# An antibody Fv against a putative quinol monooxygenase

The surface covered by this binder consisted of a helical stretch and a neighbouring loop and strand, with hydrophobic, polar and charged side chains close together. It belonged to a putative quinol monooxygenase from Sphingomonadaceae. All structures and binding effects described here were predicted, and none was measured.

Target sequence: MHALFLTHSSTPGRRDELEAVWRRHMMPAIDANDGHLVYIYSFGTDPDTVGAFQLYRSKEDADAFVQSPAYLAYLNEARPLLAHDPDVTILEPRWVKGA

Starting Fv: VH: QVQLQQSDAELVKPGASVKISCKASGYVFALSFFHWVKQKPEQGLEWIGYIKLYDGGTKYNEKFKGKATLTADKSSSTAYMQLNSLTSEDSAVYFCKMWPFDYWGQGTTLTVSS VL: DIVMTQSQKFMSTSLGNRVSVTCKASQNIKYFLAWFQQKPGQSPKTLIYSASTRHSGVPDRFTGSGSGTDFTLTINNVQSEDLAEYFCQQTKSFPYTFGGGTKLEIK

Binder residues carry the label HC (heavy chain) or LC (light chain), and unlabelled residues belong to the target. Numbering runs sequentially along each chain and follows no antibody scheme. The starting Fv, which could not be placed reliably on the target, served as the first lead.

## The heavy-chain loops

Trial 1 combined HC Y27W, L31I, K52R and F101R, spread over all three heavy-chain loops, where no contacts could yet be assigned. The variant was a poorer predicted binder. Its placement remained uncertain, leaving no structural explanation.

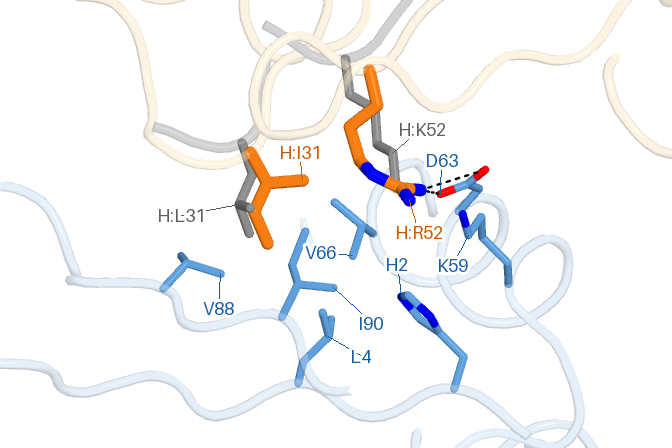
HC L31I and K52R near Lys59, Asp63, Val66 and Val88, with old side chains gray, new ones orange and target residues blue. Dashes in these pictures mark polar contacts in a single prediction; a bond that most other predictions lack is treated as absent in the text.

Trial 2 made one replacement in CDR-H2, HC Y50R, exchanging an aromatic ring with no known partner for a flexible cation. This was predicted to be damaging. Again no dependable binding mode emerged to show why.

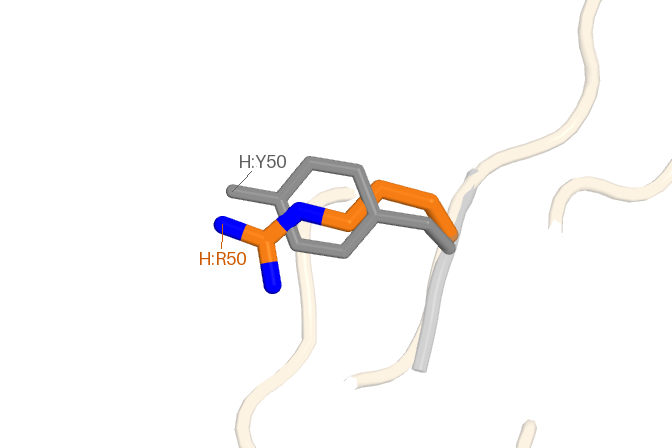
HC Y50R, with the old binder laid onto the new pose and no target residue close enough to draw.

Trial 3 joined HC Y27F, L31I and F101L to the framework replacement LC Y49A, all at positions without established contacts. A poorer predicted binder resulted. It too lacked a settled position, so the starting Fv remained the current lead.

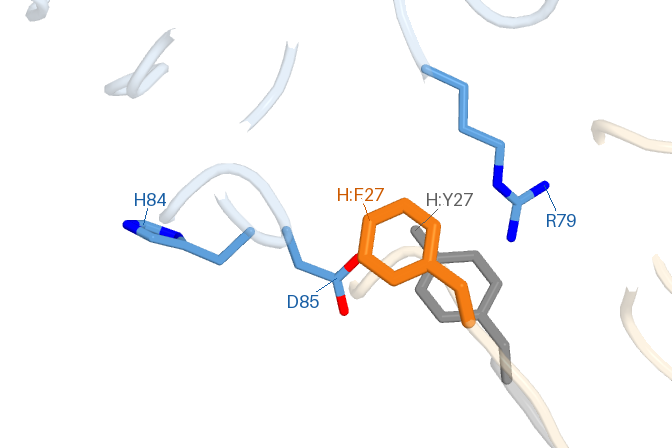
HC Y27F near Arg79, His84 and Asp85.

Trial 4 tested HC Y54L in CDR-H2, where the tyrosine had no assignable partner. The replacement was predicted to be advantageous and was carried forward. The complex now had a credible arrangement, with HC Leu54 against Val88 and Ile90. A compact, nonpolar side chain probably suited these branched strand residues better than a long ring ending in a hydroxyl.

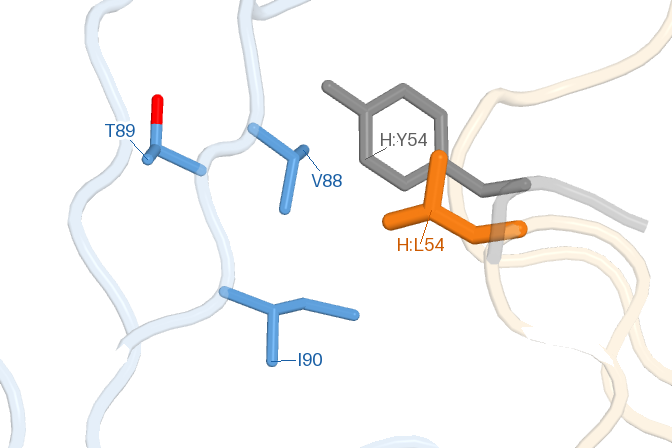
HC Y54L beside Val88, Thr89 and Ile90.

## The helical face and its neighbouring strand

Trial 5 paired HC F33L with LC Y49D. HC Phe33, in CDR-H1, had rested on Asp63, Val66 and Gln67, while LC Tyr49 had covered Leu72 and hydrogen-bonded to Asn76. The pair was predicted to be severely damaging, and the variant could no longer be positioned reliably. Losing both rings, and putting a charge beside Leu72, plausibly undermined the helical contact, though the two effects could not be separated.

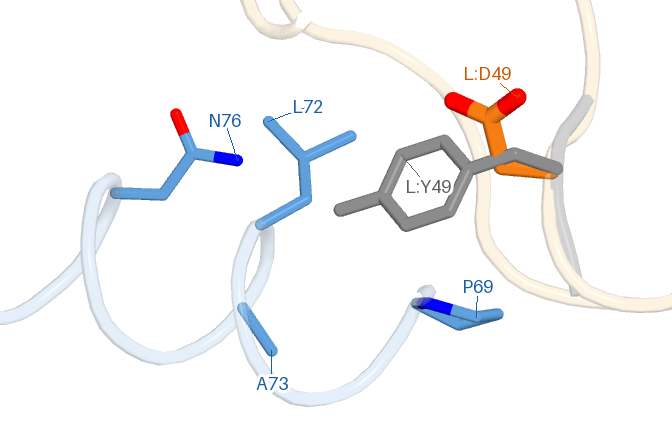
LC Y49D near Pro69, Leu72, Ala73 and Asn76, with the variant laid onto the earlier design's pose.

Trial 6 introduced HC F29W, HC F101Y and LC Y31N. In CDR-H1, HC Phe29 had touched Tyr71, Leu75 and Pro86; in CDR-H3, HC Phe101 had met Leu72, Asn76 and Arg79; and in CDR-L1, LC Tyr31 had lain on Pro69. This better predicted binder became the current lead.

HC Trp29 kept the old partners, added Asp85 and Val88, and hydrogen-bonded to the Pro86 backbone. HC Tyr101 traded its packing for a hydrogen bond to Asp85, while HC Tyr27 lost its own bond there, and LC Asn31 only grazed Pro69. The indole, with its broad face and NH donor, was a plausible source of the gain, but was not tested alone.

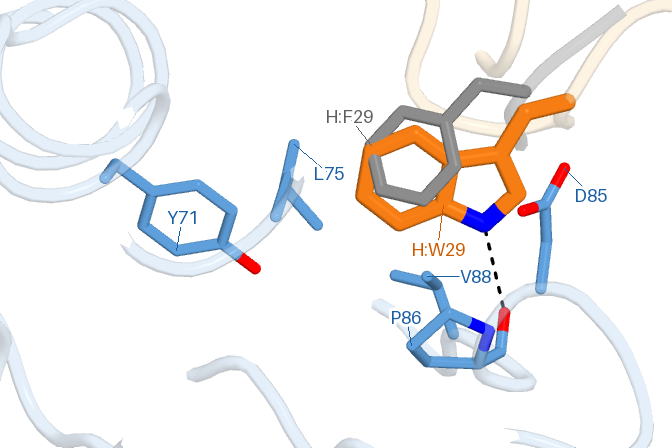
HC F29W among Tyr71, Leu75, Asp85, Pro86 and Val88.

Trial 7 made HC L31M and K52L. HC Leu31 had sat against Val66 and Val88, and HC Lys52 had formed a salt bridge with Asp63 while lying close to the like charge of the target's Lys59. Together the replacements were predicted to be advantageous, and both were kept. HC Met31 reached the same valines, whereas HC Leu52 made little contact, and HC Tyr27 and HC Tyr101 each lost an interaction with Asp85. Relief of repulsion may have outweighed the lost salt bridge, or the flexible methionine may have fitted better.

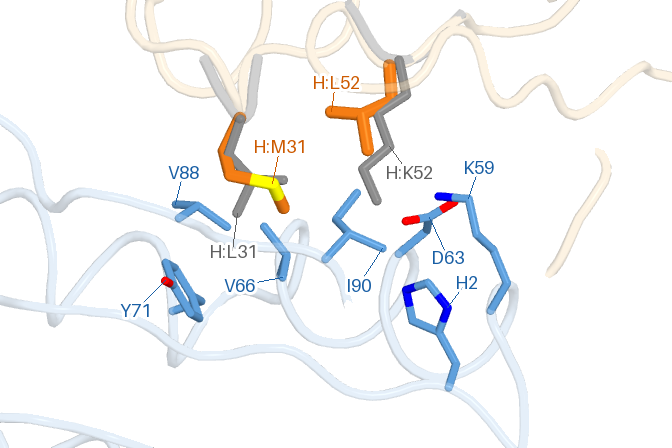
HC L31M and K52L near Lys59, Asp63, Val66 and Val88.

Trial 8 examined LC S50G in CDR-L2, whose serine had only brushed Pro69. The result was a better predicted binder and the new lead. Glycine was just as marginal a contact, but neighbouring LC Tyr49 now reached Ala73. Removing the side chain perhaps let that ring settle closer to the helix.

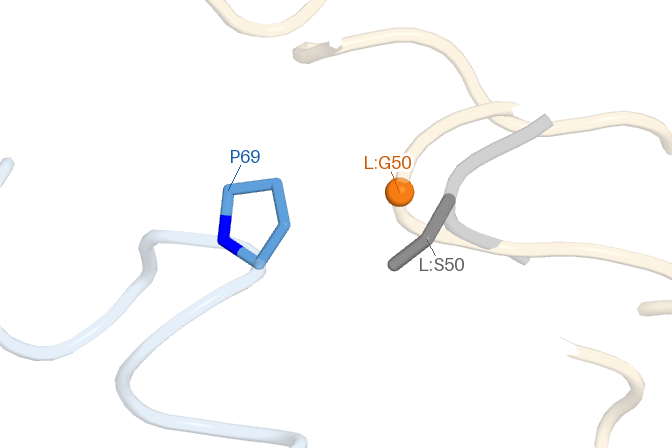
LC S50G beside Pro69.

## Around Glu60, Gln67 and Leu72

Trial 9 combined HC F33I with LC F94Y. The HC ring had spanned Asp63, Val66 and Gln67, and the LC ring, in CDR-L3, had leaned on Glu60. Predicted binding was poorer. LC Tyr94 still met Glu60, but HC Ile33 retained only Gln67, suggesting that a short, branched side chain covered too little of the helix.

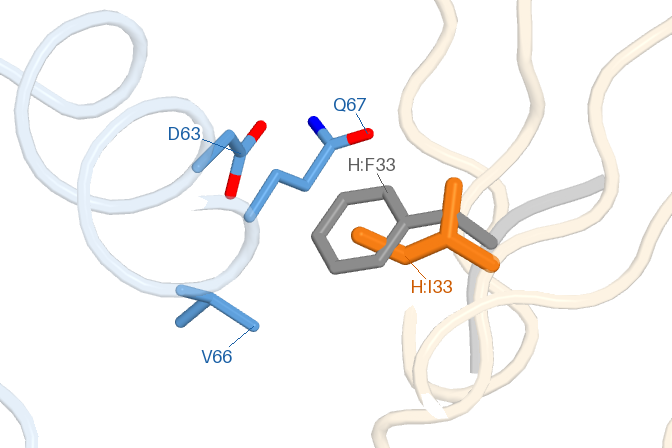
HC F33I beside Asp63, Val66 and Gln67.

Trial 10 tried HC Y101F and LC Y49W. HC Tyr101 had by then only a faint contact with Asp85, while LC Tyr49 lay on Leu72 and Ala73 and hydrogen-bonded to Asn76. The pair was predicted to be tolerated, without displacing the current lead. HC Phe101 packed against Leu72, Leu75, Asn76 and Arg79, and LC Trp49 added Pro69 but lost the hydrogen bond. The wider packing apparently brought no net benefit.

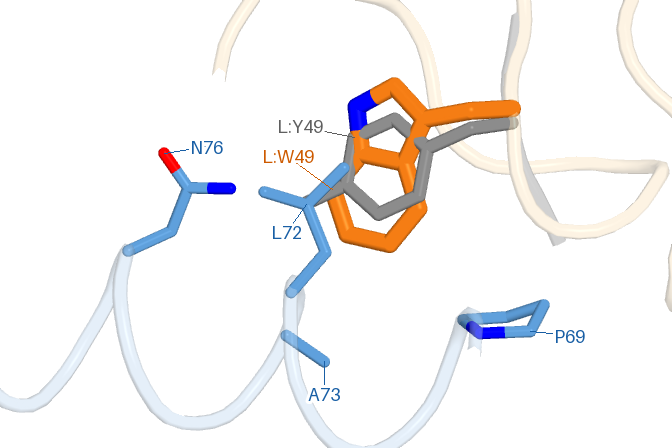
LC Y49W near Pro69, Leu72, Ala73 and Asn76.

Trial 11 brought together HC F33W, H35W and Y101R with LC F94L. Beforehand, HC Phe33 had covered Asp63, Val66 and Gln67, HC His35 had hydrogen-bonded to Gln67, HC Tyr101 had skimmed Asp85, and LC Phe94 had touched Glu60. The set was predicted to be damaging.

Both tryptophans preserved the earlier contacts, while LC Leu94 largely withdrew from Glu60. HC Arg101 formed a salt bridge with Asp85 but approached the positive Arg79, and HC Tyr27 lost its hydrogen bond to Asp85. Repulsion or crowding could have outweighed the new salt bridge.

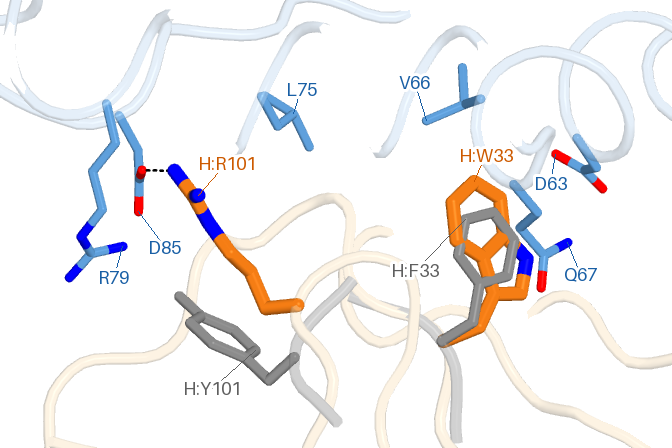
HC F33W and Y101R near Asp63, Val66, Gln67, Arg79 and Asp85.

Trial 12 made the single replacement HC Y50N, at a ring that had packed against Gln67. It gave a much poorer predicted binder. HC Asn50 hydrogen-bonded to Gln67, but the HC Tyr27 bond to Asp85 and the LC Phe94 contact with Glu60 disappeared. The ring probably supported the surrounding interface in a way that a small amide could not.

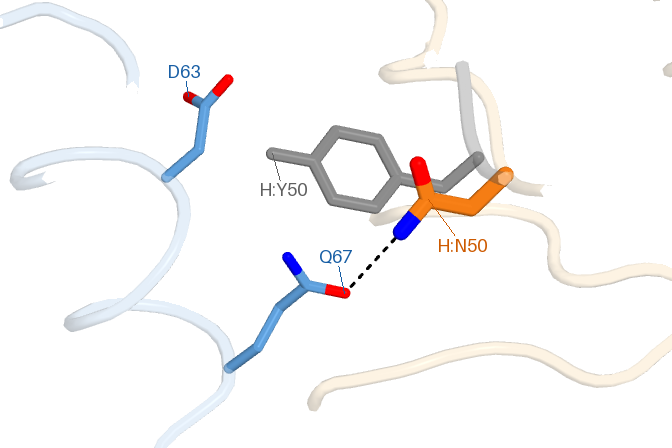
HC Y50N near Asp63 and Gln67.

## The CDR-H1, CDR-H3 and light-chain contacts

Trial 13 grouped HC V28T, HC Y101F and LC F94L. HC Val28 had no lasting partner, HC Tyr101 had grazed Asp85, and LC Phe94 had rested on Glu60. Predicted binding was essentially unchanged, and the current lead stood. HC Thr28 stayed uninvolved, HC Phe101 regained its helical contacts, and LC Leu94 scarcely reached Glu60. These changes were either minor or offset one another.

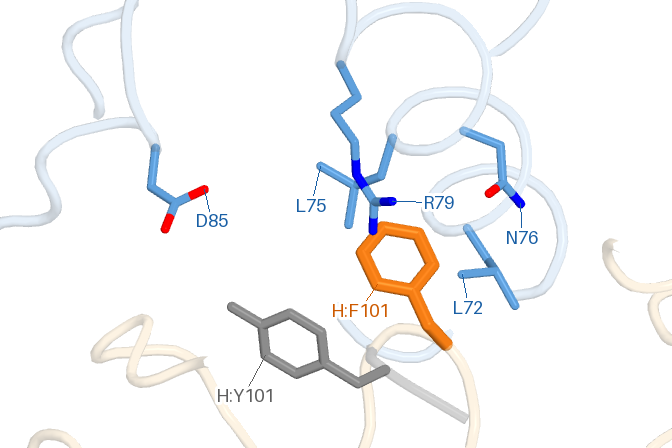
HC Y101F among Leu72, Leu75, Asn76, Arg79 and Asp85.

Trial 14 repeated HC V28T and Y101F, from the same weakly engaged positions, alongside LC F32Y, whose CDR-L1 ring had lain on Ser68 and Pro69. The combination was predicted to be tolerated but was not adopted. The HC residues behaved as in the previous trial, and LC Tyr32 kept both partners, its hydroxyl apparently adding little.

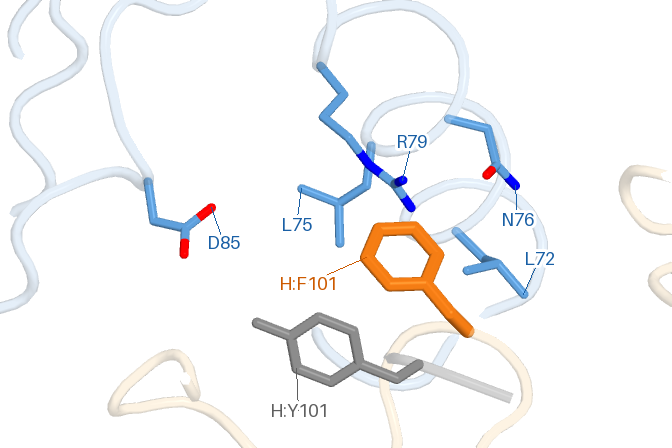
HC Y101F with Leu72, Leu75, Asn76, Arg79 and Asp85.

Trial 15 combined HC W29F with LC F32Y and F94L. HC Trp29 had touched Leu75, Asp85, Pro86 and Val88 and bonded to the Pro86 backbone; the LC rings had met Ser68 and Pro69, and Glu60, respectively. This variant was a poorer predicted binder. HC Phe29 lost Leu75 and the hydrogen bond, while LC Tyr32 held its contacts and LC Leu94 loosened from Glu60. Since each LC replacement had appeared in a tolerated variant, loss of the indole was the likeliest cause.

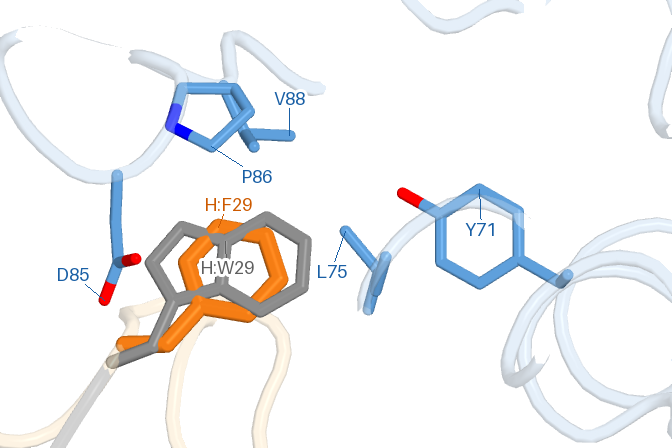
HC W29F near Tyr71, Leu75, Asp85, Pro86 and Val88.

Trial 16 isolated LC Y49W, replacing the tyrosine that covered Leu72 and Ala73 and bonded to Asn76. Predicted binding stayed about level, so the current lead was retained. The tryptophan again exchanged that bond for contact with Pro69, while HC Tyr50 and HC Tyr101 gained hydrogen bonds to Asp63 and Asp85, respectively. Either large aromatic seemed to serve here.

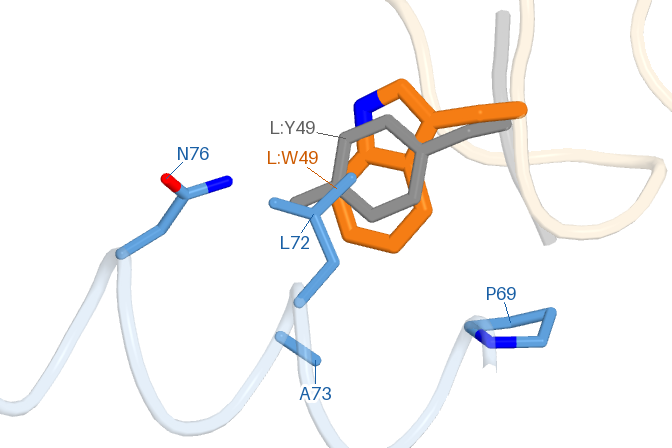
LC Y49W beside Pro69, Leu72, Ala73 and Asn76.

Trial 17 assembled HC Y101F with LC F32Y, Y49W and K92D. HC Tyr101 had brushed Asp85, LC Phe32 had met Ser68 and Pro69, and LC Tyr49 had engaged Leu72, Ala73 and Asn76; LC Lys92, in CDR-L3, had no steady partner. The set was predicted to be advantageous, and all four were carried forward.

The rings behaved as before, with HC Phe101 and LC Trp49 sharing Leu72 and LC Tyr32 on Ser68 and Pro69. LC Asp92 made no lasting contact. The charge reversal or the combination of rings might have helped, but the contacts did not settle which.

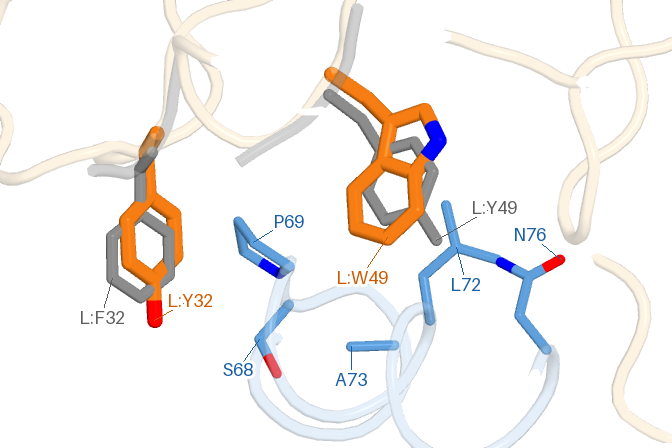
LC Y49W and F32Y near Ser68, Pro69, Leu72, Ala73 and Asn76.

Trial 18 made HC P100L, HC F101M and LC G50I. HC Pro100 had touched Leu75, HC Phe101 had covered Leu72, Leu75, Asn76 and Arg79, and LC Gly50 had skimmed Pro69. The replacements were predicted to be highly damaging and were discarded.

Both new CDR-H3 residues made only glancing contacts, and HC Trp99 lost Val66. LC Ile50 packed on Pro69, but LC Trp49 lost that contact and LC Tyr32 lost Ser68. Removing the proline may have loosened the loop, while isoleucine may have crowded its aromatic neighbours.

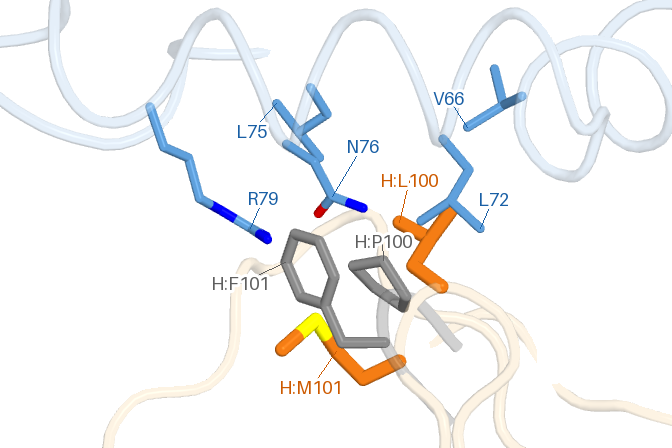
HC F101M and P100L near Val66, Leu72, Leu75, Asn76 and Arg79.

## What this surface asked of a binder

The best design came from trial 17. It was a far better predicted binder than the start, with a confidently modelled interface.

Final Fv: VH: QVQLQQSDAELVKPGASVKISCKASGYVWAMSFFHWVKQKPEQGLEWIGYILLLDGGTKYNEKFKGKATLTADKSSSTAYMQLNSLTSEDSAVYFCKMWPFDYWGQGTTLTVSS VL: DIVMTQSQKFMSTSLGNRVSVTCKASQNIKNYLAWFQQKPGQSPKTLIWGASTRHSGVPDRFTGSGSGTDFTLTINNVQSEDLAEYFCQQTDSFPYTFGGGTKLEIK

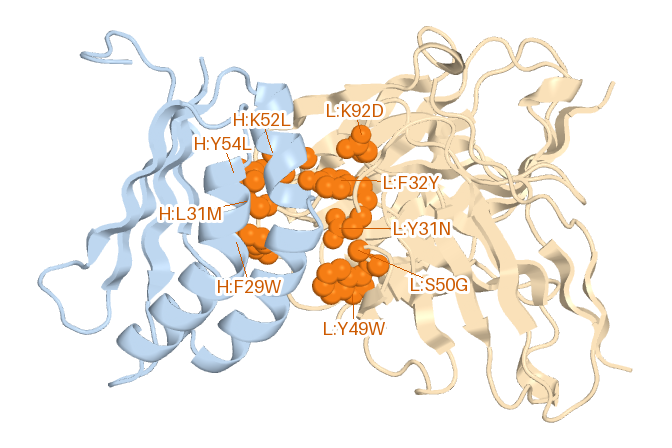
The final complex, with the target pale blue, the binder pale orange and side chains that differ from the start as orange spheres.

Toward the loop and strand, the predictions favored aliphatic side chains, with HC Leu54 on Val88 and Ile90 and HC Met31 on Val66 and Val88. Beside them they favored tryptophan at HC 29, able both to pack broadly and to bond to the Pro86 backbone.

Along the helical face, they favored aromatics at HC 33, 50 and 101 and LC 32 and 49, with room left by glycine at LC 50. HC Trp99, never varied, covered Val66, Gln67, Tyr71 and Leu75, next to HC Pro100. Polar contacts completed the model: HC Tyr27 with Asp85, HC His35 with Gln67, HC Asp55 with the target's Lys59, and HC Lys59 with Glu60.

The predictions disfavored shrinking the ring at HC 50. With less certainty, because those replacements came in groups, they also disfavored smaller residues at HC 29, HC 33 and LC 49, aliphatic replacements at HC 100 and 101, bulk at LC 50, and positive charges beside the target's Lys59 or Arg79, even where a salt bridge was available.